# Reading a minibinder's interface with a GNAT acetyltransferase

The target was an acetyltransferase of the GNAT family, and the starting design was an 81-residue minibinder. All structures and binding outcomes here are predictions drawn from modelled interfaces, not measurements.

Target sequence: MALQLIDYQHQYQPYFEKLNKAWLEKYFTVEPLDKWVLENPEEALLQHGGKIYFVTLNGAIVGTVALRFIEDGVYEMTKMAVDFNCHGAGAGQFLCQSAIDKAREMGMEKLMLWSNRVLENAIHIYRKLGFIEVPVVKGAYGRADIQMEINFK

Starting design: MAKRKKLTKKQREESRKVIREFYRELLSTDLSDEDLIFAYLLYDKLMFDNFTKEEVREIYEEFKKNGKEKTKELLRKLAKQ

A model of the two together, with the target as the first chain:
Amino acid sequence: MALQLIDYQHQYQPYFEKLNKAWLEKYFTVEPLDKWVLENPEEALLQHGGKIYFVTLNGAIVGTVALRFIEDGVYEMTKMAVDFNCHGAGAGQFLCQSAIDKAREMGMEKLMLWSNRVLENAIHIYRKLGFIEVPVVKGAYGRADIQMEINFK
Amino acid sequence: MAKRKKLTKKQREESRKVIREFYRELLSTDLSDEDLIFAYLLYDKLMFDNFTKEEVREIYEEFKKNGKEKTKELLRKLAKQ
Repeated sequence: MALQLIDYQHQYQPYFEKLNKAWLEKYFTVEPLDKWVLENPEEALLQHGGKIYFVTLNGAIVGTVALRFIEDGVYEMTKMAVDFNCHGAGAGQFLCQSAIDKAREMGMEKLMLWSNRVLENAIHIYRKLGFIEVPVVKGAYGRADIQMEINFK
Repeated sequence: MAKRKKLTKKQREESRKVIREFYRELLSTDLSDEDLIFAYLLYDKLMFDNFTKEEVREIYEEFKKNGKEKTKELLRKLAKQ
């Protein structure tokens, strides 16, 4: 199976929206901020140096992740979603590792995330790839109950 | 988007502390959907731009008092300085 990372292009916005909405509807709910961010990713995520990536499996987009600017040297890994029909191909781990690699290439000092403990498989991947749990600082989304980070320096 | 003149490292850290404090305060209140979205965008703009801590306080107090449209007007005024 051939997994590849590709950069965001405007034509891929519907995949960013669809994958994330499907994931949120399965585990949580689409909150108003989610809806706006997913429908307006250029303004919400890209305009201040953020990034959006997709993973393809044999040329088909099967997952996505965003790196959101927080402050100089600090980014959030957010809006990570993988097609539910793609389990067993390692797309989630590939996407997470790729986001970490891109953050390092960009010279980031820290990559952060917020998640929910119900997402046991995702949190396992995050720990495996070097994320460490830290005390939660309340964010913009009600669903988050765990905060993790990687420090590159 | 044009950046303002850079602050010193100390000044940026002071501004960031104020930005984080106001943002956390706003998120603890019962914001409308539009105001939540604006608060999100305002955080990103203030962390990216080079406003002093005094300007950051002025911007957040304007938002709290008069809402997002007056805050946009203030941001445009400060960007010209």

The binder met the target with two helices. On the first, Arg12, Arg16 and Arg20 formed salt bridges with the target's acidic pair, Glu71 and Asp72, while Arg24 and Leu27 lay against the target loop spanning Val137 to Ala140.

On the second helix, Asp33, Ile37, Tyr40 and Leu41 covered the target helix bearing Pro32, Leu33, Trp36 and Val37. Tyr40 also hydrogen-bonded to target Arg68, with which Asp44 formed a salt bridge. Tyr43 rested on target Ile70, and Phe48 on target His48 and Phe69.

Each round made one edit to the parent, meaning the best binder so far.

## Round 1: Ile37→Tyr

Binding with Ile37→Tyr was predicted to worsen sharply. The parent's isoleucine packed against target Trp36, but the variant could not be placed on the target with confidence. A long phenolic side chain may not fit where a compact, branched one sat. The starting design remained the parent.

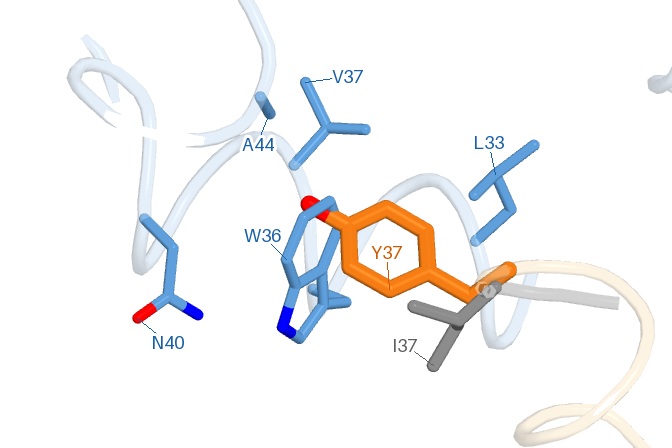
Ile37→Tyr overlaid on the parent's pose near target Leu33, Trp36 and Val37, with the old side chain gray, the new one orange and target residues blue. Each close-up shows one of several predicted models, with close polar atoms joined by dashes; the discussion ignores those that don't recur across predictions.

## Round 2: Arg16→Gln

Arg16→Gln yielded a binder expected to grip the target far more firmly than the parent. Glutamine gave up arginine's salt bridges to target Glu71 and Asp72, but still packed on both and hydrogen-bonded to Asp72. Elsewhere, binder Tyr43 gained a hydrogen bond to the backbone of target Ile70, and binder Asp44 and Lys45 reached target His48.

With binder Arg12 and Arg20 already serving the acidic pair, a shorter, neutral side chain between them may have let both helices settle better. This variant became the parent.

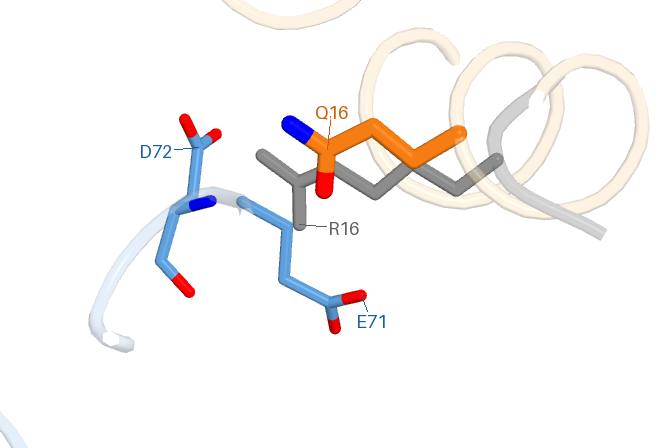
Arg16→Gln beside target Glu71 and Asp72.

## Round 3: Phe48→Tyr

Set against Phe48→Tyr, the parent was predicted to be by far the better binder. Its phenylalanine lay against target His48, Gly49 and Phe69, whereas the variant had no reliable pose. Tyrosine adds only a hydroxyl, which suggests that the ring's tip lacked either room or a polar partner.

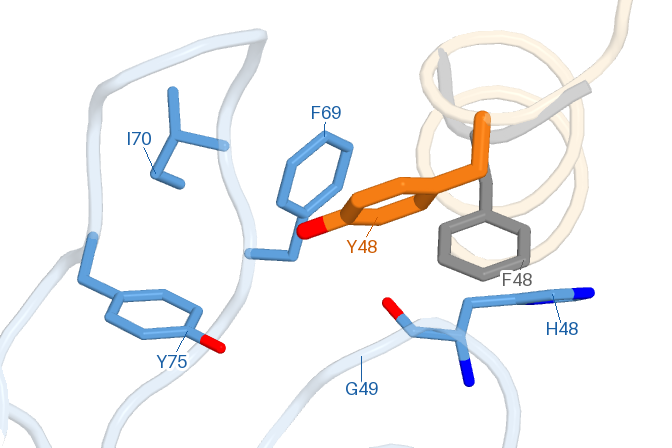
Phe48→Tyr overlaid on the parent's pose, with target His48, Gly49, Phe69, Ile70 and Tyr75.

## Round 4: Ile37→Gln

For modelled binding, Ile37→Gln was strongly detrimental. As with tyrosine here, no convincing complex emerged. An amide is probably a poor substitute for hydrocarbon against target Trp36, since burying it costs hydrogen bonds to water.

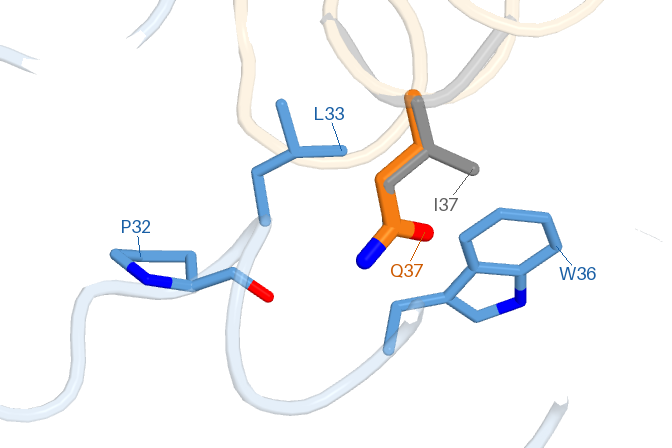
Ile37→Gln overlaid on the parent's pose near target Pro32, Leu33 and Trp36.

## Round 5: Asp33→Tyr

Against the target, the Asp33→Tyr variant was predicted to perform far worse than the parent. Aspartate had rested on target Pro32, and with tyrosine the binder's placement became uncertain. Aromatic rings often stack well on proline, but nothing showed that happening here, and the cause of the loss was unclear.

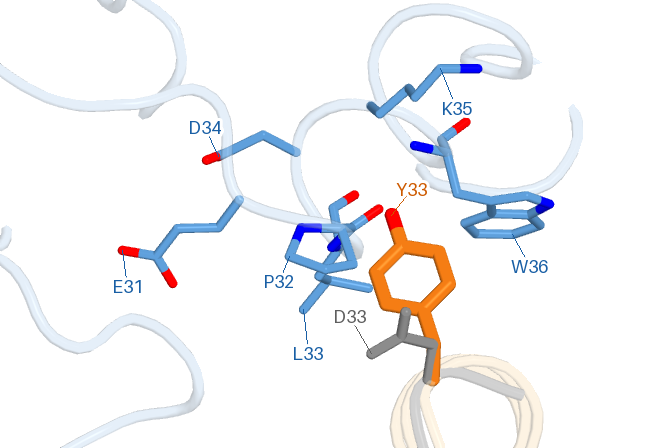
Asp33→Tyr overlaid on the parent's pose beside target residues Glu31 through Trp36.

## Round 6: Asp33→Trp

Asp33→Trp weakened predicted binding. Tryptophan packed on target Pro32 just as aspartate had, so the contacts did not explain the loss. It was larger than tyrosine yet cost less, which argues against bulk as the whole story. Both edits removed a small, negatively charged side chain, and that may have mattered.

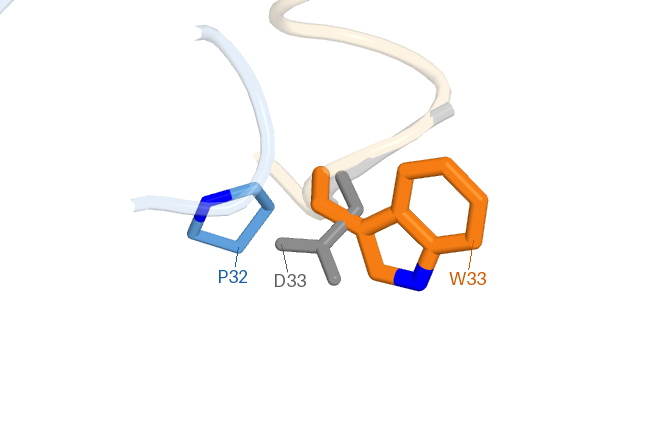
Asp33→Trp next to target Pro32.

## Round 7: Tyr23→Asp

Computed binding worsened with Tyr23→Asp. Tyrosine had only grazed target Arg68 and Ala140, and aspartate made no consistent contact. Binder Asp44 lost its salt bridge to target Arg68, and binder Lys45 left target His48. New contacts, from binder Leu36 to target Leu33 and a hydrogen bond from binder Asp44 to target His48, did not compensate. The tyrosine may have helped by holding its neighbours in position.

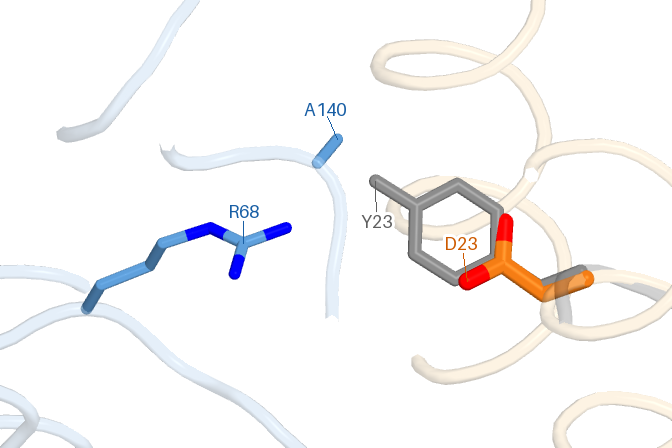
Tyr23→Asp with target Arg68 and Ala140.

## Round 8: Met47→Arg

Met47→Arg gave a binder modelled to hold the target much less firmly than the parent. Methionine had packed on target Phe69 and Glu71. Arginine packed on target Phe69 and Ile70 and hydrogen-bonded to their backbone, but brought its positive charge near target Arg68.

Although binder Arg12 gained packing on target Asp72, binder Gln16 let go of that residue, and binder Tyr43 lost its bond to target Ile70. Repulsion and displaced contacts together probably outweighed the new bonds.

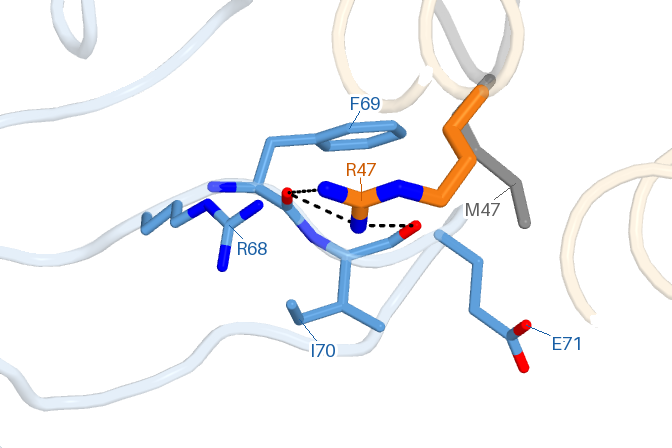
Met47→Arg along target Arg68, Phe69, Ile70 and Glu71.

## Round 9: Phe48→Leu

Had Phe48→Leu gone ahead, the parent would have been much the stronger predicted binder. Leucine kept contact with target His48 and Phe69 but not Gly49, and binder Lys45 slipped off target His48. Together with the tyrosine result, this suggested a site that needed a broad, flat ring with an unsubstituted tip.

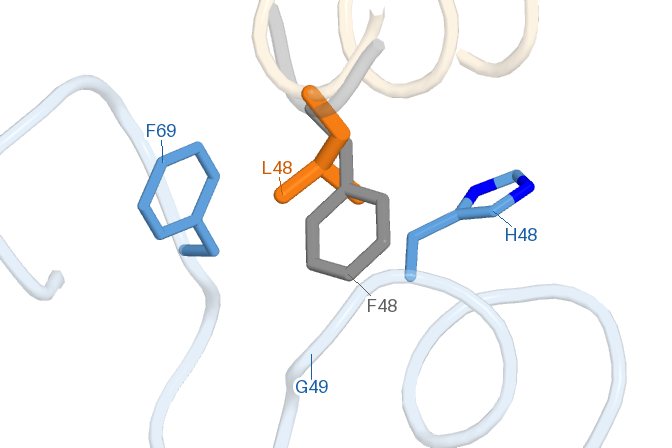
Phe48→Leu against target His48, Gly49 and Phe69.

## Round 10: Gln16→Pro

For predicted binding, Gln16→Pro was highly detrimental. Glutamine's packing and hydrogen bond at the acidic pair gave way to a faint touch on target Glu71. Binder Leu36 gained contact with target Leu33, while binder Lys45 lost target His48. Proline cannot donate a hydrogen bond and, lacking a backbone NH, may also have distorted the first helix.

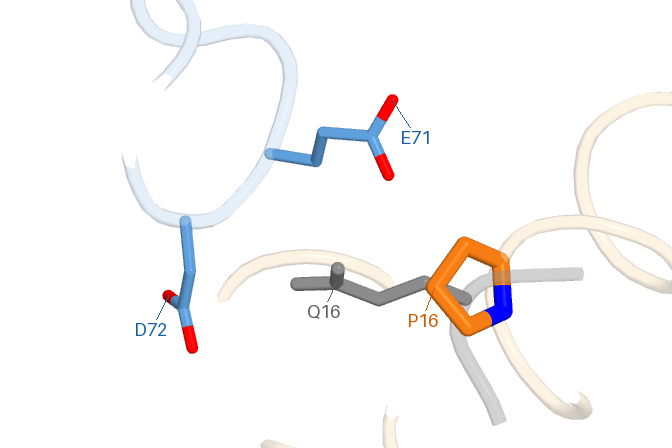
Gln16→Pro near target Glu71 and Asp72.

## Round 11: Ile37→Ala

In the model, the Ile37→Ala variant performed worse against the target than the parent. Alanine still touched target Trp36, and binder Leu36 picked up target Leu33, but a methyl group presumably buried less surface than isoleucine. The loss was milder than with tyrosine or glutamine, suggesting that this position tolerated underfilling better than a longer, polar-tipped side chain.

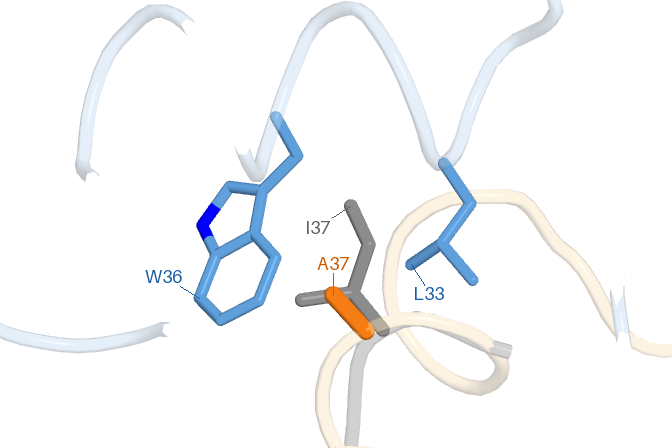
Ile37→Ala facing target Leu33 and Trp36.

## Round 12: Arg20→Glu

Arg20→Glu greatly weakened predicted binding. Arginine had formed a salt bridge with target Glu71, and the variant found no dependable pose. Reversing the charge likely turned attraction into repulsion. Because no neutral residue was tried, the cost of losing the bridge could not be separated from that of adding an acid.

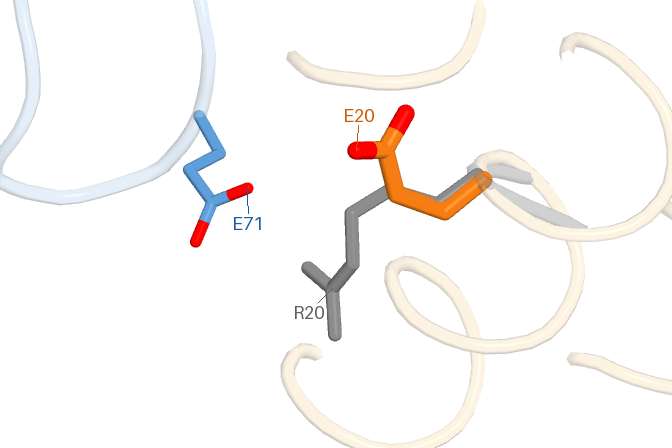
Arg20→Glu overlaid on the parent's pose opposite target Glu71.

## Round 13: Leu27→Ala

Binding with Leu27→Ala was expected to worsen considerably. Leucine had packed on target Gly139 and Ala140, whereas alanine only brushed Gly139, and binder Lys45 again lost target His48. Those two small loop residues offer little side chain, so the binder probably had to supply the nonpolar reach itself.

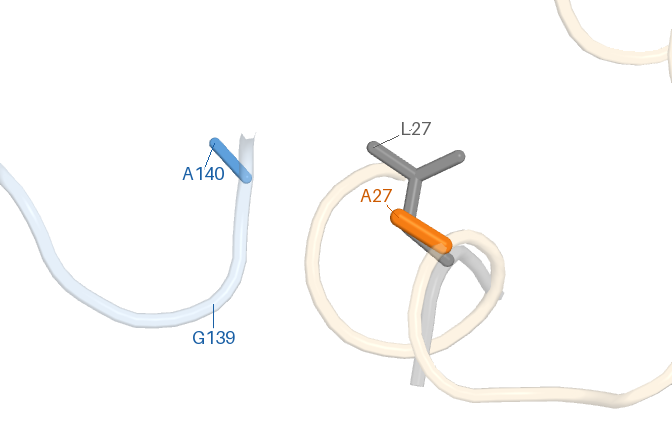
Leu27→Ala by target Gly139 and Ala140.

## Round 14: Arg12→Lys

Arg12→Lys produced a binder predicted to grip less firmly than the parent. Lysine kept the positive charge and touched target Asp72, but the salt bridge disappeared, as did binder Gln16's packing and hydrogen bond to that residue. Arginine's longer reach and forked guanidinium group seemed to matter beyond charge alone.

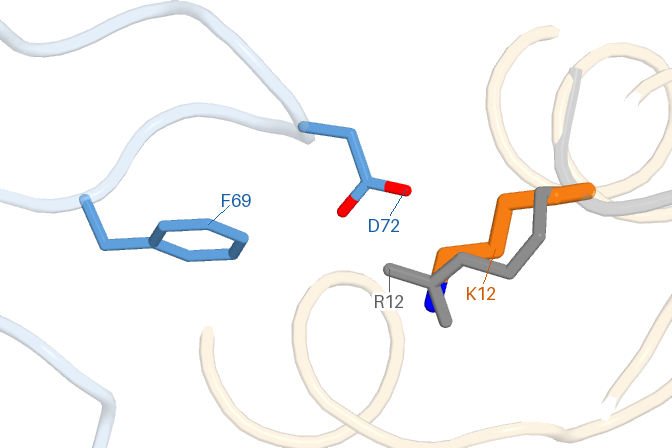
Arg12→Lys with target Phe69 and Asp72.

## Round 15: Tyr43→Arg

With Tyr43→Arg, the parent was outperformed as a predicted binder. Arginine retained tyrosine's hydrogen bond to the backbone of target Ile70 and added packing on that residue, despite lying near the like charge of target Arg68.

The surrounding interface shifted too. Binder Ile37 gained target Leu33, and binder Leu41 gained target Ala44. Binder Tyr40 traded target Val37 and Ala44 for Ala140, which binder Leu27 released. A closer fit along the strand plausibly offset the repulsion, and unlike arginine at position 47, this one left Gln16's contacts intact. The variant became the parent.

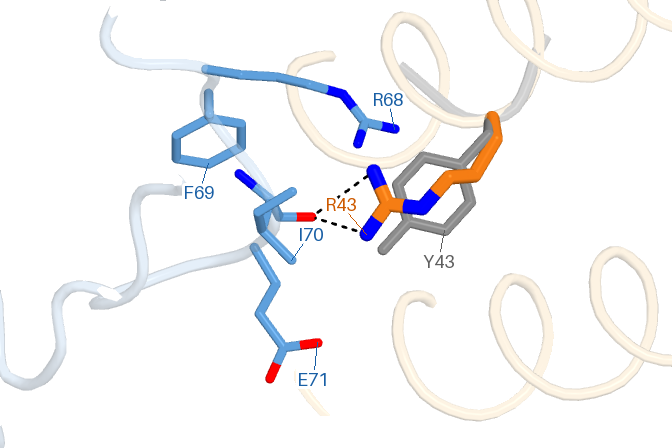
Tyr43→Arg alongside target Arg68, Phe69, Ile70 and Glu71.

## Round 16: Arg43→Gln

For computed binding, Arg43→Gln was detrimental. Glutamine removed the like-charge pairing but merely skimmed target Arg68, losing both the hydrogen bond and the packing at target Ile70.

The contacts that binder Ile37, Tyr40 and Leu41 had just gained also vanished. In exchange, binder Leu27 recovered target Ala140, and binder Tyr40 packed on target Trp36 and bonded to the backbone of target Ala44. Glutamine was probably too short to reach the backbone that tyrosine and arginine had both engaged.

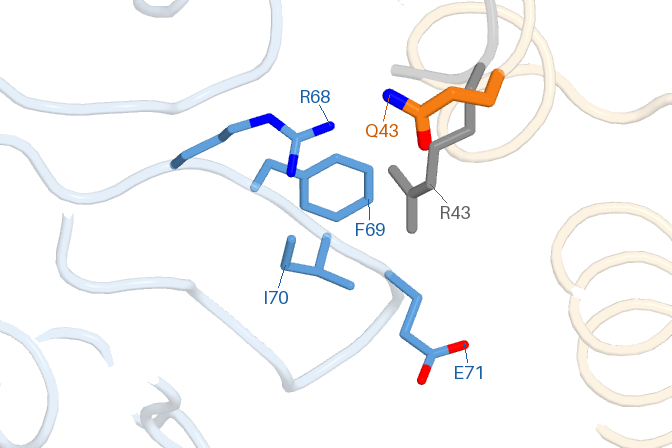
Arg43→Gln near target Arg68, Phe69, Ile70 and Glu71.

## Round 17: Leu41→Ala

Against the target, the Leu41→Ala variant was predicted to perform better than the parent. Leucine had packed on target Trp36 and Ala44, and alanine kept only Trp36, while binder Leu27 regained target Ala140. The smaller side chain may have eased crowding and let the binder sit closer, though the contacts alone did not establish this. The edit was kept.

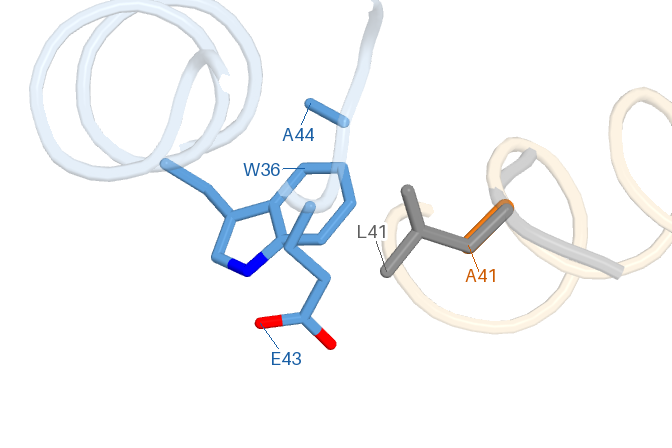
Leu41→Ala with target Trp36, Glu43 and Ala44.

## The resulting design

The best design overall combined Arg16→Gln, Tyr43→Arg and Leu41→Ala. It was predicted to bind far better than the starting design, with a confidently modelled interface.

Final sequence: MAKRKKLTKKQREESQKVIREFYRELLSTDLSDEDLIFAYALRDKLMFDNFTKEEVREIYEEFKKNGKEKTKELLRKLAKQ

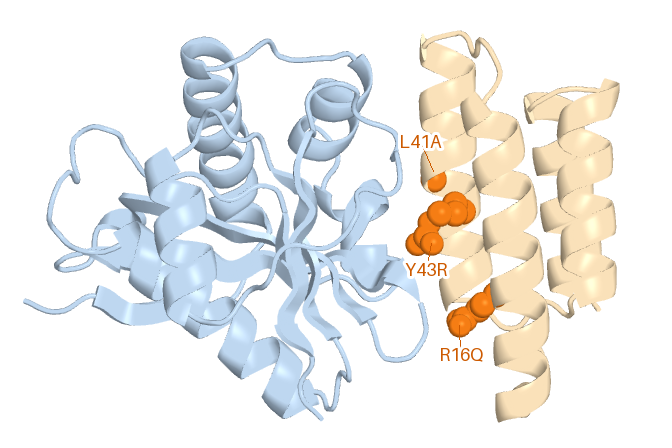
The whole final complex, with the target pale blue, the binder pale orange and side chains that differ from the start as orange spheres.

## What this target wants from a binder

At the target's Glu71 and Asp72, the predictions favored arginines at binder positions 12 and 20, with a neutral, hydrogen-bonding glutamine at 16. Along the adjoining strand, they favored a long hydrogen-bond donor at binder position 43, best supplied by arginine, and methionine over arginine at 47. Binder Tyr40 and Asp44 engaged target Arg68 in both the starting and final models, but were never edited.

Elsewhere, the models favored side chains sized to each patch: Phe48 against target His48, Gly49 and Phe69, Leu27 against target Gly139 and Ala140, and Ile37 with the smaller Ala41 against target Trp36. They also preferred keeping binder Tyr23 and Asp33, despite their sparse contacts.

The predictions argued against lysine at binder position 12, proline at 16, an acid at 20 or 23, tyrosine or tryptophan at 33, longer polar-tipped residues at 37, and glutamine at 43. They likewise disfavored shrinking positions 27, 37 or 48, or adding a hydroxyl to Phe48.